# Substitutions in a Minibinder Against a ComF Family Protein

The target was a ComF family protein from Oscillospiraceae.

Target sequence: MRIKEHFLEILFPPKCLLCRKILQKDELDLCRQCRTDAPVCPLSKKKFPFIDSWAAVWYYEGQARSSLLRYKFHNARSYAGGYGRLLAMQLQHIQPEGFDLLTWIPISPLRKLRRGYDQSQLLAQAVGNELGLEPVRLLRKFRHNRAQSSIVGGAQRRANVLGVYRVENSSALVGKRILLIDDIITTGATAGECARVLLTAGAKEVYLGAVALRQRNKQQG

Starting binder sequence: MTEEEREKARKKFLKNMRRLYKYFLKDVKILAKKGNFKALEKITKGQFKAFYELVEEYKKQLQ

Predicted structure:
């Protein structure tokens, strides 16, 4: 047991999510330096469409951006556990009473086929492990739309995403407090459309959690 | 800005406005029939904010 455990630690040592340094024995997910230096996204009064409250772990910049790029494109799927722990802590602050249902914003079926997994679904599972909730598919991406990154303006992004998502399992969500998981928030247009259809289907409240919030460079407030 | 660019911006603005209005009416009909006044209030406030923001973005494009 101990010999096997030491061998695995030599070959696959746990590493910091942000800087990739090998973690000390008393460190979890982040090294001490990154816990101090990380671009933490504080709780804020900023609002997103149809979202009752929200939290993000980091701003989408610096080492947090690099970490998320590794998660999405460089086979760092194991990051989901650490992201989920960090995000769950923030989510418990914004809603200490908890949530009734946990779901995620689905990626397109084509992108899921190409990547072999849905990053937001993996994150939702990791958050669920921390919150004692099993993620449930409540949303399906029904239609393709132009990439949100190619559209200037938050209202135009909102218009582009209208009708893209449909609710599945609508009877299960009536009167429920729903936690919605995404990897990165920008304008909140996509999450807002998901929240809109969930509310119309009977959800009581919709909350949003993400690993990062992407701010526009020219809007530093 | 050319007249062609102004016309393209105008057509896009009107298209987006029609889409926002269409989905707003669908939501209002569903929520009103269900008597879900909390959701009706949330949807109405959010959609009217989107209408105003779209007008502001359009004005900015023409400046």
């Amino acid at each position: 047991m101990r010999i096997k455990e030491h061998f695995l630690e030599i070959l696959f040592p746990p590493k910091c999510l942000l800087c990739r340094k090998i973690l000390q024995k008393d460190e979890l997910d982040l090294c001490r330096q990154c816990r101090t230096d990380a671009p933490v996204c504080p709780l804020s009064k900023k609002k997103f469409p149809f979202i009752d409250s929200w939290a993000a772990v980091w701003y989408y910049e610096g080492q947090a951006r690099s970490s998320l790029l590794r998660y999405k494109f460089h086979n760092a799927r194991s990051y989901a556990g650490g992201y989920g722990r960090l995000l769950a802590m923030q989510l418990q602050h914004i809603q200490p009473e908890g949530f009734d249902l946990l779901t995620w914003i689905p990626i397109s079926p084509l992108r899921k086929l190409r990547r072999g997994y849905d990053q937001s679904q993996l994150l939702a599972q990791a958050v669920g492990n921390e919150l004692g909730l099993e993620p449930v598919r409540l949303l399906r991406k029904f239609r393709h739309n132009r990439a949100q990154s190619s559209i200037v303006g938050g209202a135009q992004r909102r218009a582009n995403v209208l009708g893209v998502y449909r609710v599945e399992n609508s009877s299960a969500l009536v009167g429920k407090r729903i936690l919605l998981i995404d990897d990165i928030i920008t304008t909140g247009a996509t999450a807002g459309e998901c929240a809109r259809v969930l509310l119309t289907a009977g959800a009581k409240e919709v909350y949003l959690g993400a690993v990062a919030l992407r701010q526009r460079n020219k809007q530093q407030g | 800005m050319t007249e062609e660019e102004r016309e393209k911006a105008r057509k896009k603005f009107l298209k987006n406005m029609r889409r926002l209005y269409k989905y707003f009416l669908k939501d209002v009909k569903i929520l009103a029939k269900k008597g879900n006044f909390k959701a009706l209030e949330k949807i109405t406030k959010g959609q009217f904010k989107a209408f105003y923001e779209l007008v502001e973005e359009y004005k900015k494009q023409l400046q």

All structures and binding effects described here were computed, not measured.

## 1. Q47K/A50P

In binder helix 2, Q47 grazed target F50, and A50 grazed target A155 and R158. Q47K/A50P was predicted to be severely damaging relative to the starting design. The candidate could not be placed reliably on the target. Proline probably disrupted the helix, although the lysine may have contributed.

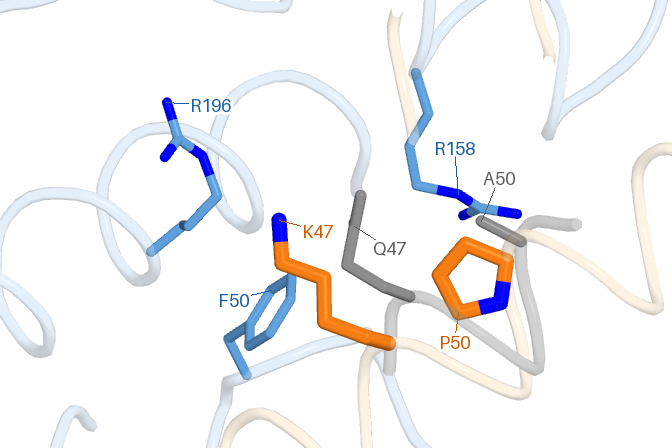
Q47K/A50P near target F50, R158 and R196, with old side chains gray, new ones orange and target residues blue. The close-ups each come from a single predicted structure, whose polar contacts are dashed; only those that persist from model to model count as bonds in the text.

## 2. E53D/E57D

In helix 2, E53 formed a salt bridge with target R158, while E57 hydrogen-bonded to the backbone of target G154, A155 and Q156. Shortening both to aspartate was predicted to impair binding. D53 kept the bridge, but D57 only brushed target A155, suggesting that the shorter acid reached that backbone less easily.

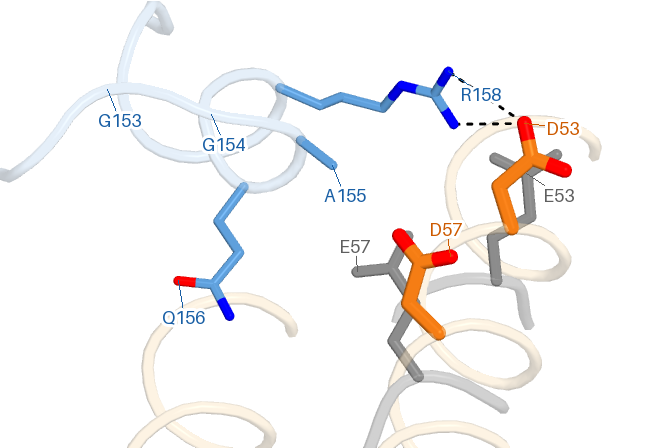
E53D/E57D beside target G153 to Q156 and R158.

## 3. E53D/E57L

This candidate again shortened the partner of target R158, but replaced the backbone-binding E57 with leucine. The predicted loss against the starting design was large. The salt bridge survived, and L57 rested against target Q156. A leucine side chain cannot accept hydrogen bonds, which likely mattered here.

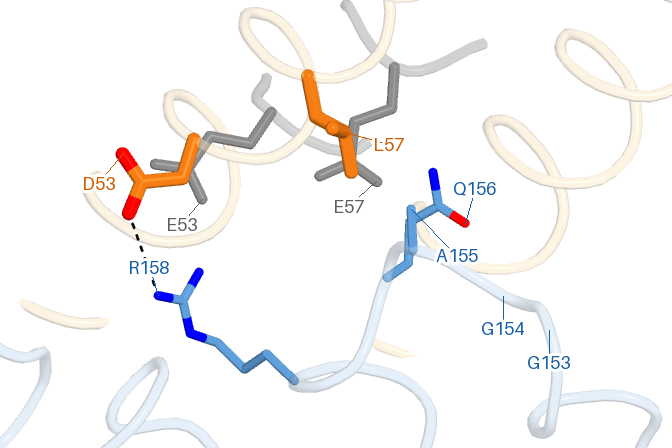
E53D/E57L beside target G153 to Q156 and R158.

## 4. R19M/L20H

In helix 1, R19 hydrogen-bonded to the backbone of target A159 and L162, near the like-charged target R143, while L20 lay against target L162. R19M/L20H was computed to be neutral and was not retained. H20 maintained its contact, whereas M19 merely skimmed L162. Reduced repulsion may have offset the lost hydrogen bonds.

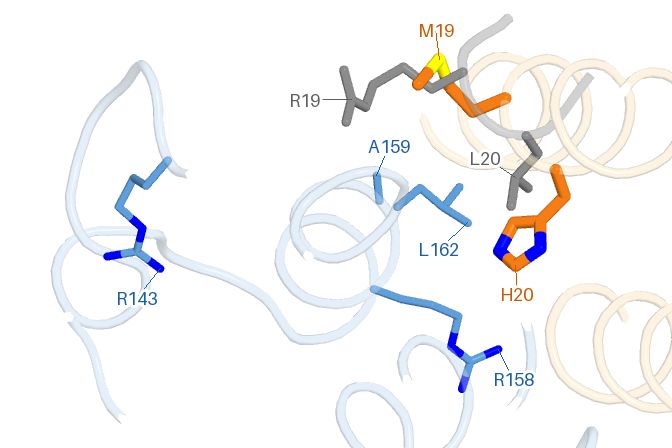
R19M/L20H with target R143, R158, A159 and L162.

## 5. D27S/Q47S

D27 in helix 1 formed a salt bridge with target R196 and a hydrogen bond with target T200, while Q47 lightly touched target F50. Replacing both with serine was predicted to improve binding, and this candidate became the best design so far.

S27 hydrogen-bonded to both R196 and T200, and S47 remained marginal. The binder's Y23 gained a backbone hydrogen bond with target R196 and I43 met target L199, although K34 lost its bond to target T200. The smaller residues may have let the helices settle closer, but neither substitution was tested alone.

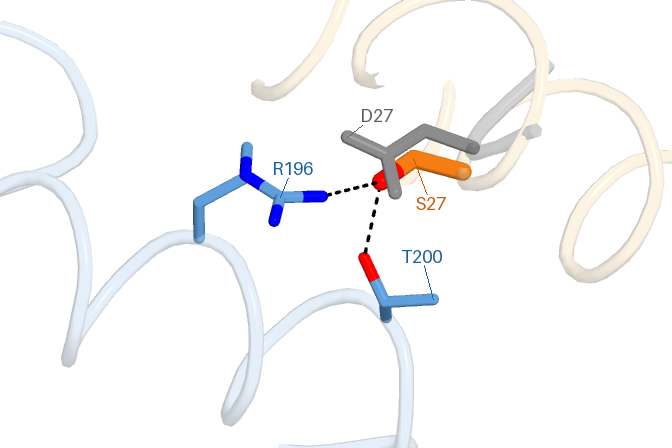
D27S with target R196 and T200.

## 6. L20M/E57D

Binder L20 contacted target R158 and L162, and E57 hydrogen-bonded to the backbone of target G154 and A155. L20M/E57D was predicted to be tolerated, without displacing the best design so far. M20 still touched L162. Unlike in candidate 2, D57 held a hydrogen bond to A155, which may explain the milder outcome.

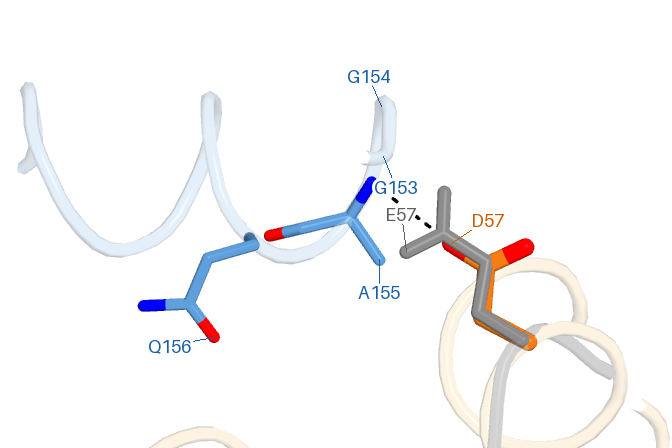
E57D beside target G153 to Q156.

## 7. N36F/A39M

N36 in the binder's loop grazed target G202, and A39 in helix 2 grazed target L199. Enlarging both was computed to be highly unfavorable. No dependable binding arrangement emerged, possibly because there was too little room near the binder's turn.

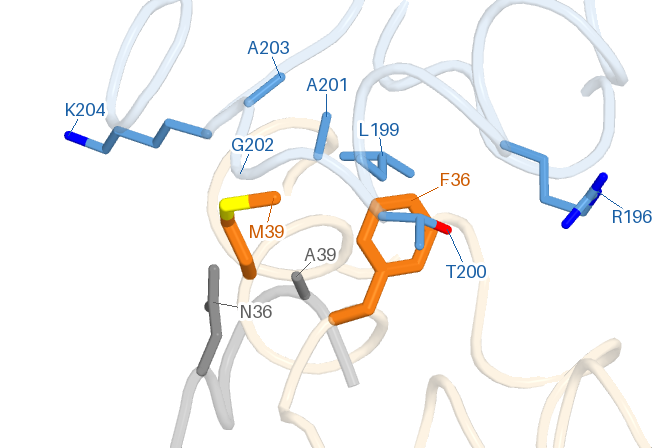
N36F/A39M overlaid on the earlier design's pose, near target R196 and L199 to K204.

## 8. I43Y/K49D

In helix 2, I43 nestled against target F50, R196 and L199, and K49 lay along target K47 and P49. I43Y/K49D was expected to reduce affinity. Y43 lost contact with target L199, D49 lost target K47, and hydrogen bonds from binder Y23 and K42 disappeared. The bulky ring may have shifted the helices, though its effect was not isolated.

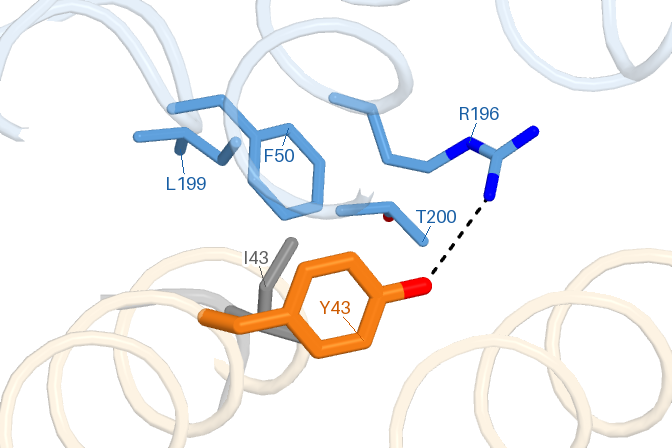
I43Y among target F50, R196, L199 and T200.

## 9. L31F/E57L

L31 in helix 1 leaned on target T200, while E57 engaged target G153 to A155. L31F/E57L was predicted to impair binding severely. The modelled complex was too uncertain to interpret. Removing the carboxylate was a plausible cause, as in candidate 3, perhaps compounded by crowding from phenylalanine.

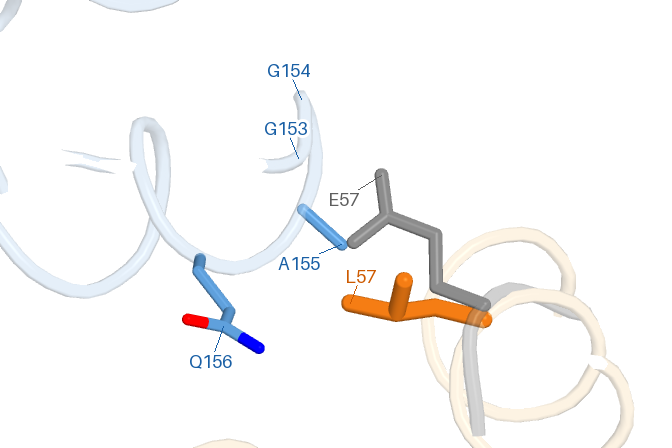
E57L overlaid on the earlier design's pose, beside target G153 to Q156.

## 10. N16D/E41A

N16 in helix 1 touched target A159, whereas E41 in helix 2 had no consistent target partner. N16D/E41A left predicted binding essentially unchanged and was not kept. The similarly sized D16 preserved the contact and A41 stayed unengaged, which probably accounted for the result.

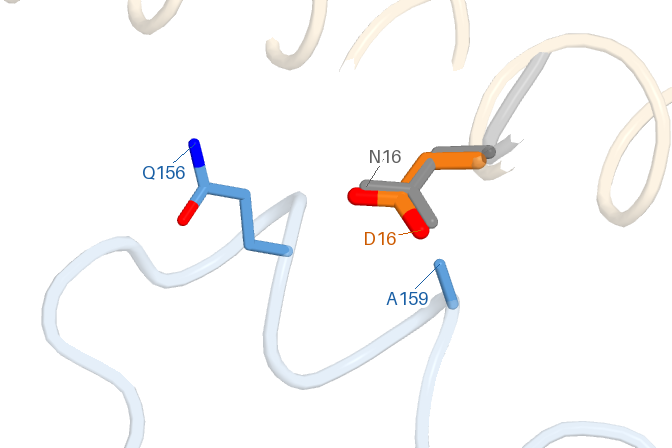
N16D with target Q156 and A159.

## 11. L31M/E57A

Methionine replaced L31 against target T200, and alanine replaced E57 against target G153 to A155. A large loss was predicted. M31 still met T200, but A57 scarcely reached A155, and binder L20 lost target R158. The missing hydrogen bonds at position 57 were again the likeliest explanation.

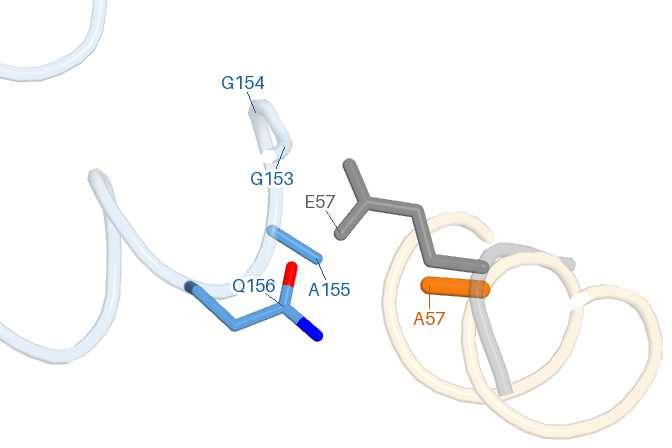
E57A beside target G153 to Q156.

## 12. Y23W/E53R

Y23 in helix 1 fitted against target L162, G163 and R196, and E53 paired with target R158. Y23W/E53R was expected to reduce affinity sharply. The candidate had no well-defined position on the target. Repulsion between the arginines, an oversized tryptophan, or both could have been responsible.

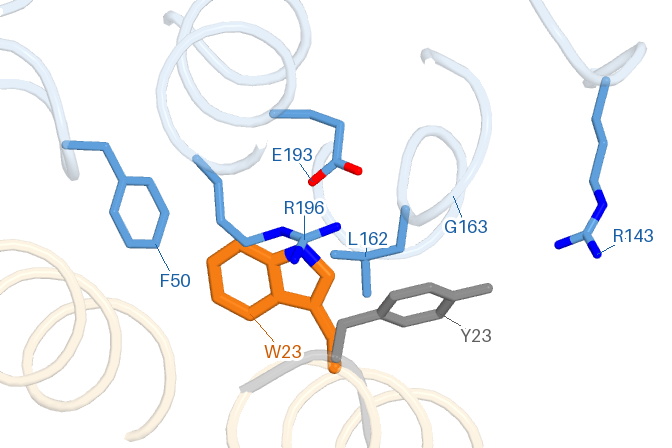
Y23W overlaid on the earlier design's pose, among target residues including L162, G163 and R196.

## 13. N16S/A39G

Binder N16 rested on target A159, and A39 made glancing contact with target L199. N16S/A39G was computed to be favorable and was carried forward in the best design so far. S16 hydrogen-bonded to target Q156, while G39 made no persistent contact. The new bond or the extra room near the turn may have helped.

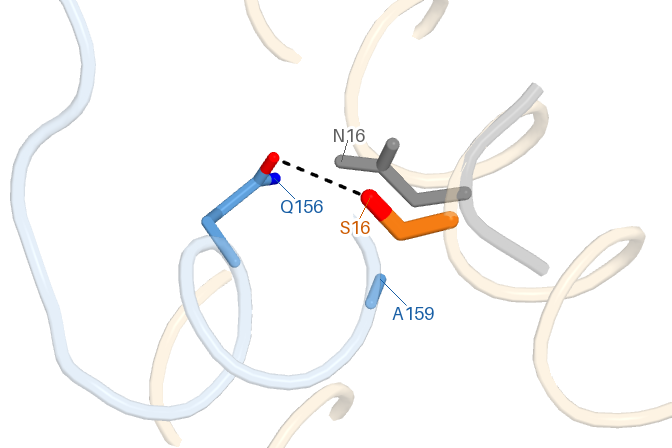
N16S with target Q156 and A159.

## 14. F13Y/A50V

F13 in helix 1 brushed target Q156, and A50 brushed target P49 and R158. F13Y/A50V was predicted to be tolerated but offered no advantage, so it was not adopted. Y13 had no lasting partner, while V50 sat more fully against P49 and R158. The contacts did not explain the lack of a gain.

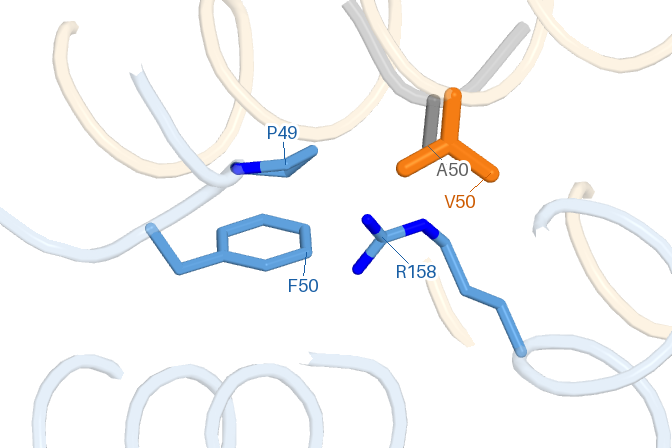
A50V with target P49, F50 and R158.

## 15. K12E/I30V

In helix 1, K12 grazed target Q156 and I30 lay against target T200. K12E/I30V made little difference to computed binding and was not retained. Both new residues kept those contacts. Binder S16 lost its bond to Q156, suggesting that this bond was not essential.

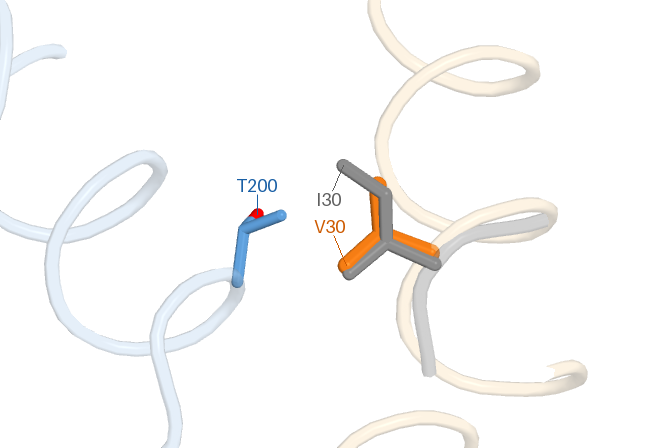
I30V with target T200.

## What the predictions favor

The best design overall was candidate 13, carrying N16S/D27S/A39G/Q47S.

Final binder sequence: MTEEEREKARKKFLKSMRRLYKYFLKSVKILAKKGNFKGLEKITKGSFKAFYELVEEYKKQLQ

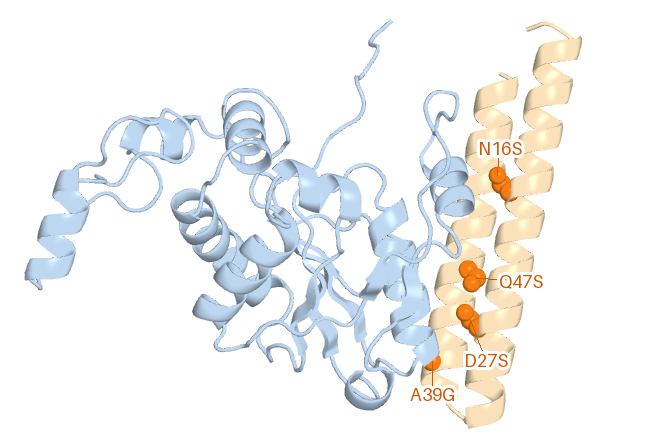
The final complex, with the target pale blue, the binder pale orange and side chains that differ from the start as orange spheres.

The predictions favor an acid at binder position 57, preferably glutamate, to accept hydrogen bonds from the target backbone at G154 to Q156. They also favor an acid at 53 facing target R158. Nonpolar packing came from Y23 and I43 around target R196, from L20 on target L162, and from aliphatic residues at 30 and 31 on target T200. Small residues were favored in pairs: serines at 27 and 47, with S27 bonding to target R196 and T200, and serine at 16 with glycine at 39.

The predictions argue most consistently against nonpolar residues at binder position 57. Proline at 50, arginine at 53 and added bulk at 23, 36, 39 or 43 also accompanied predicted losses, although each came with a second substitution.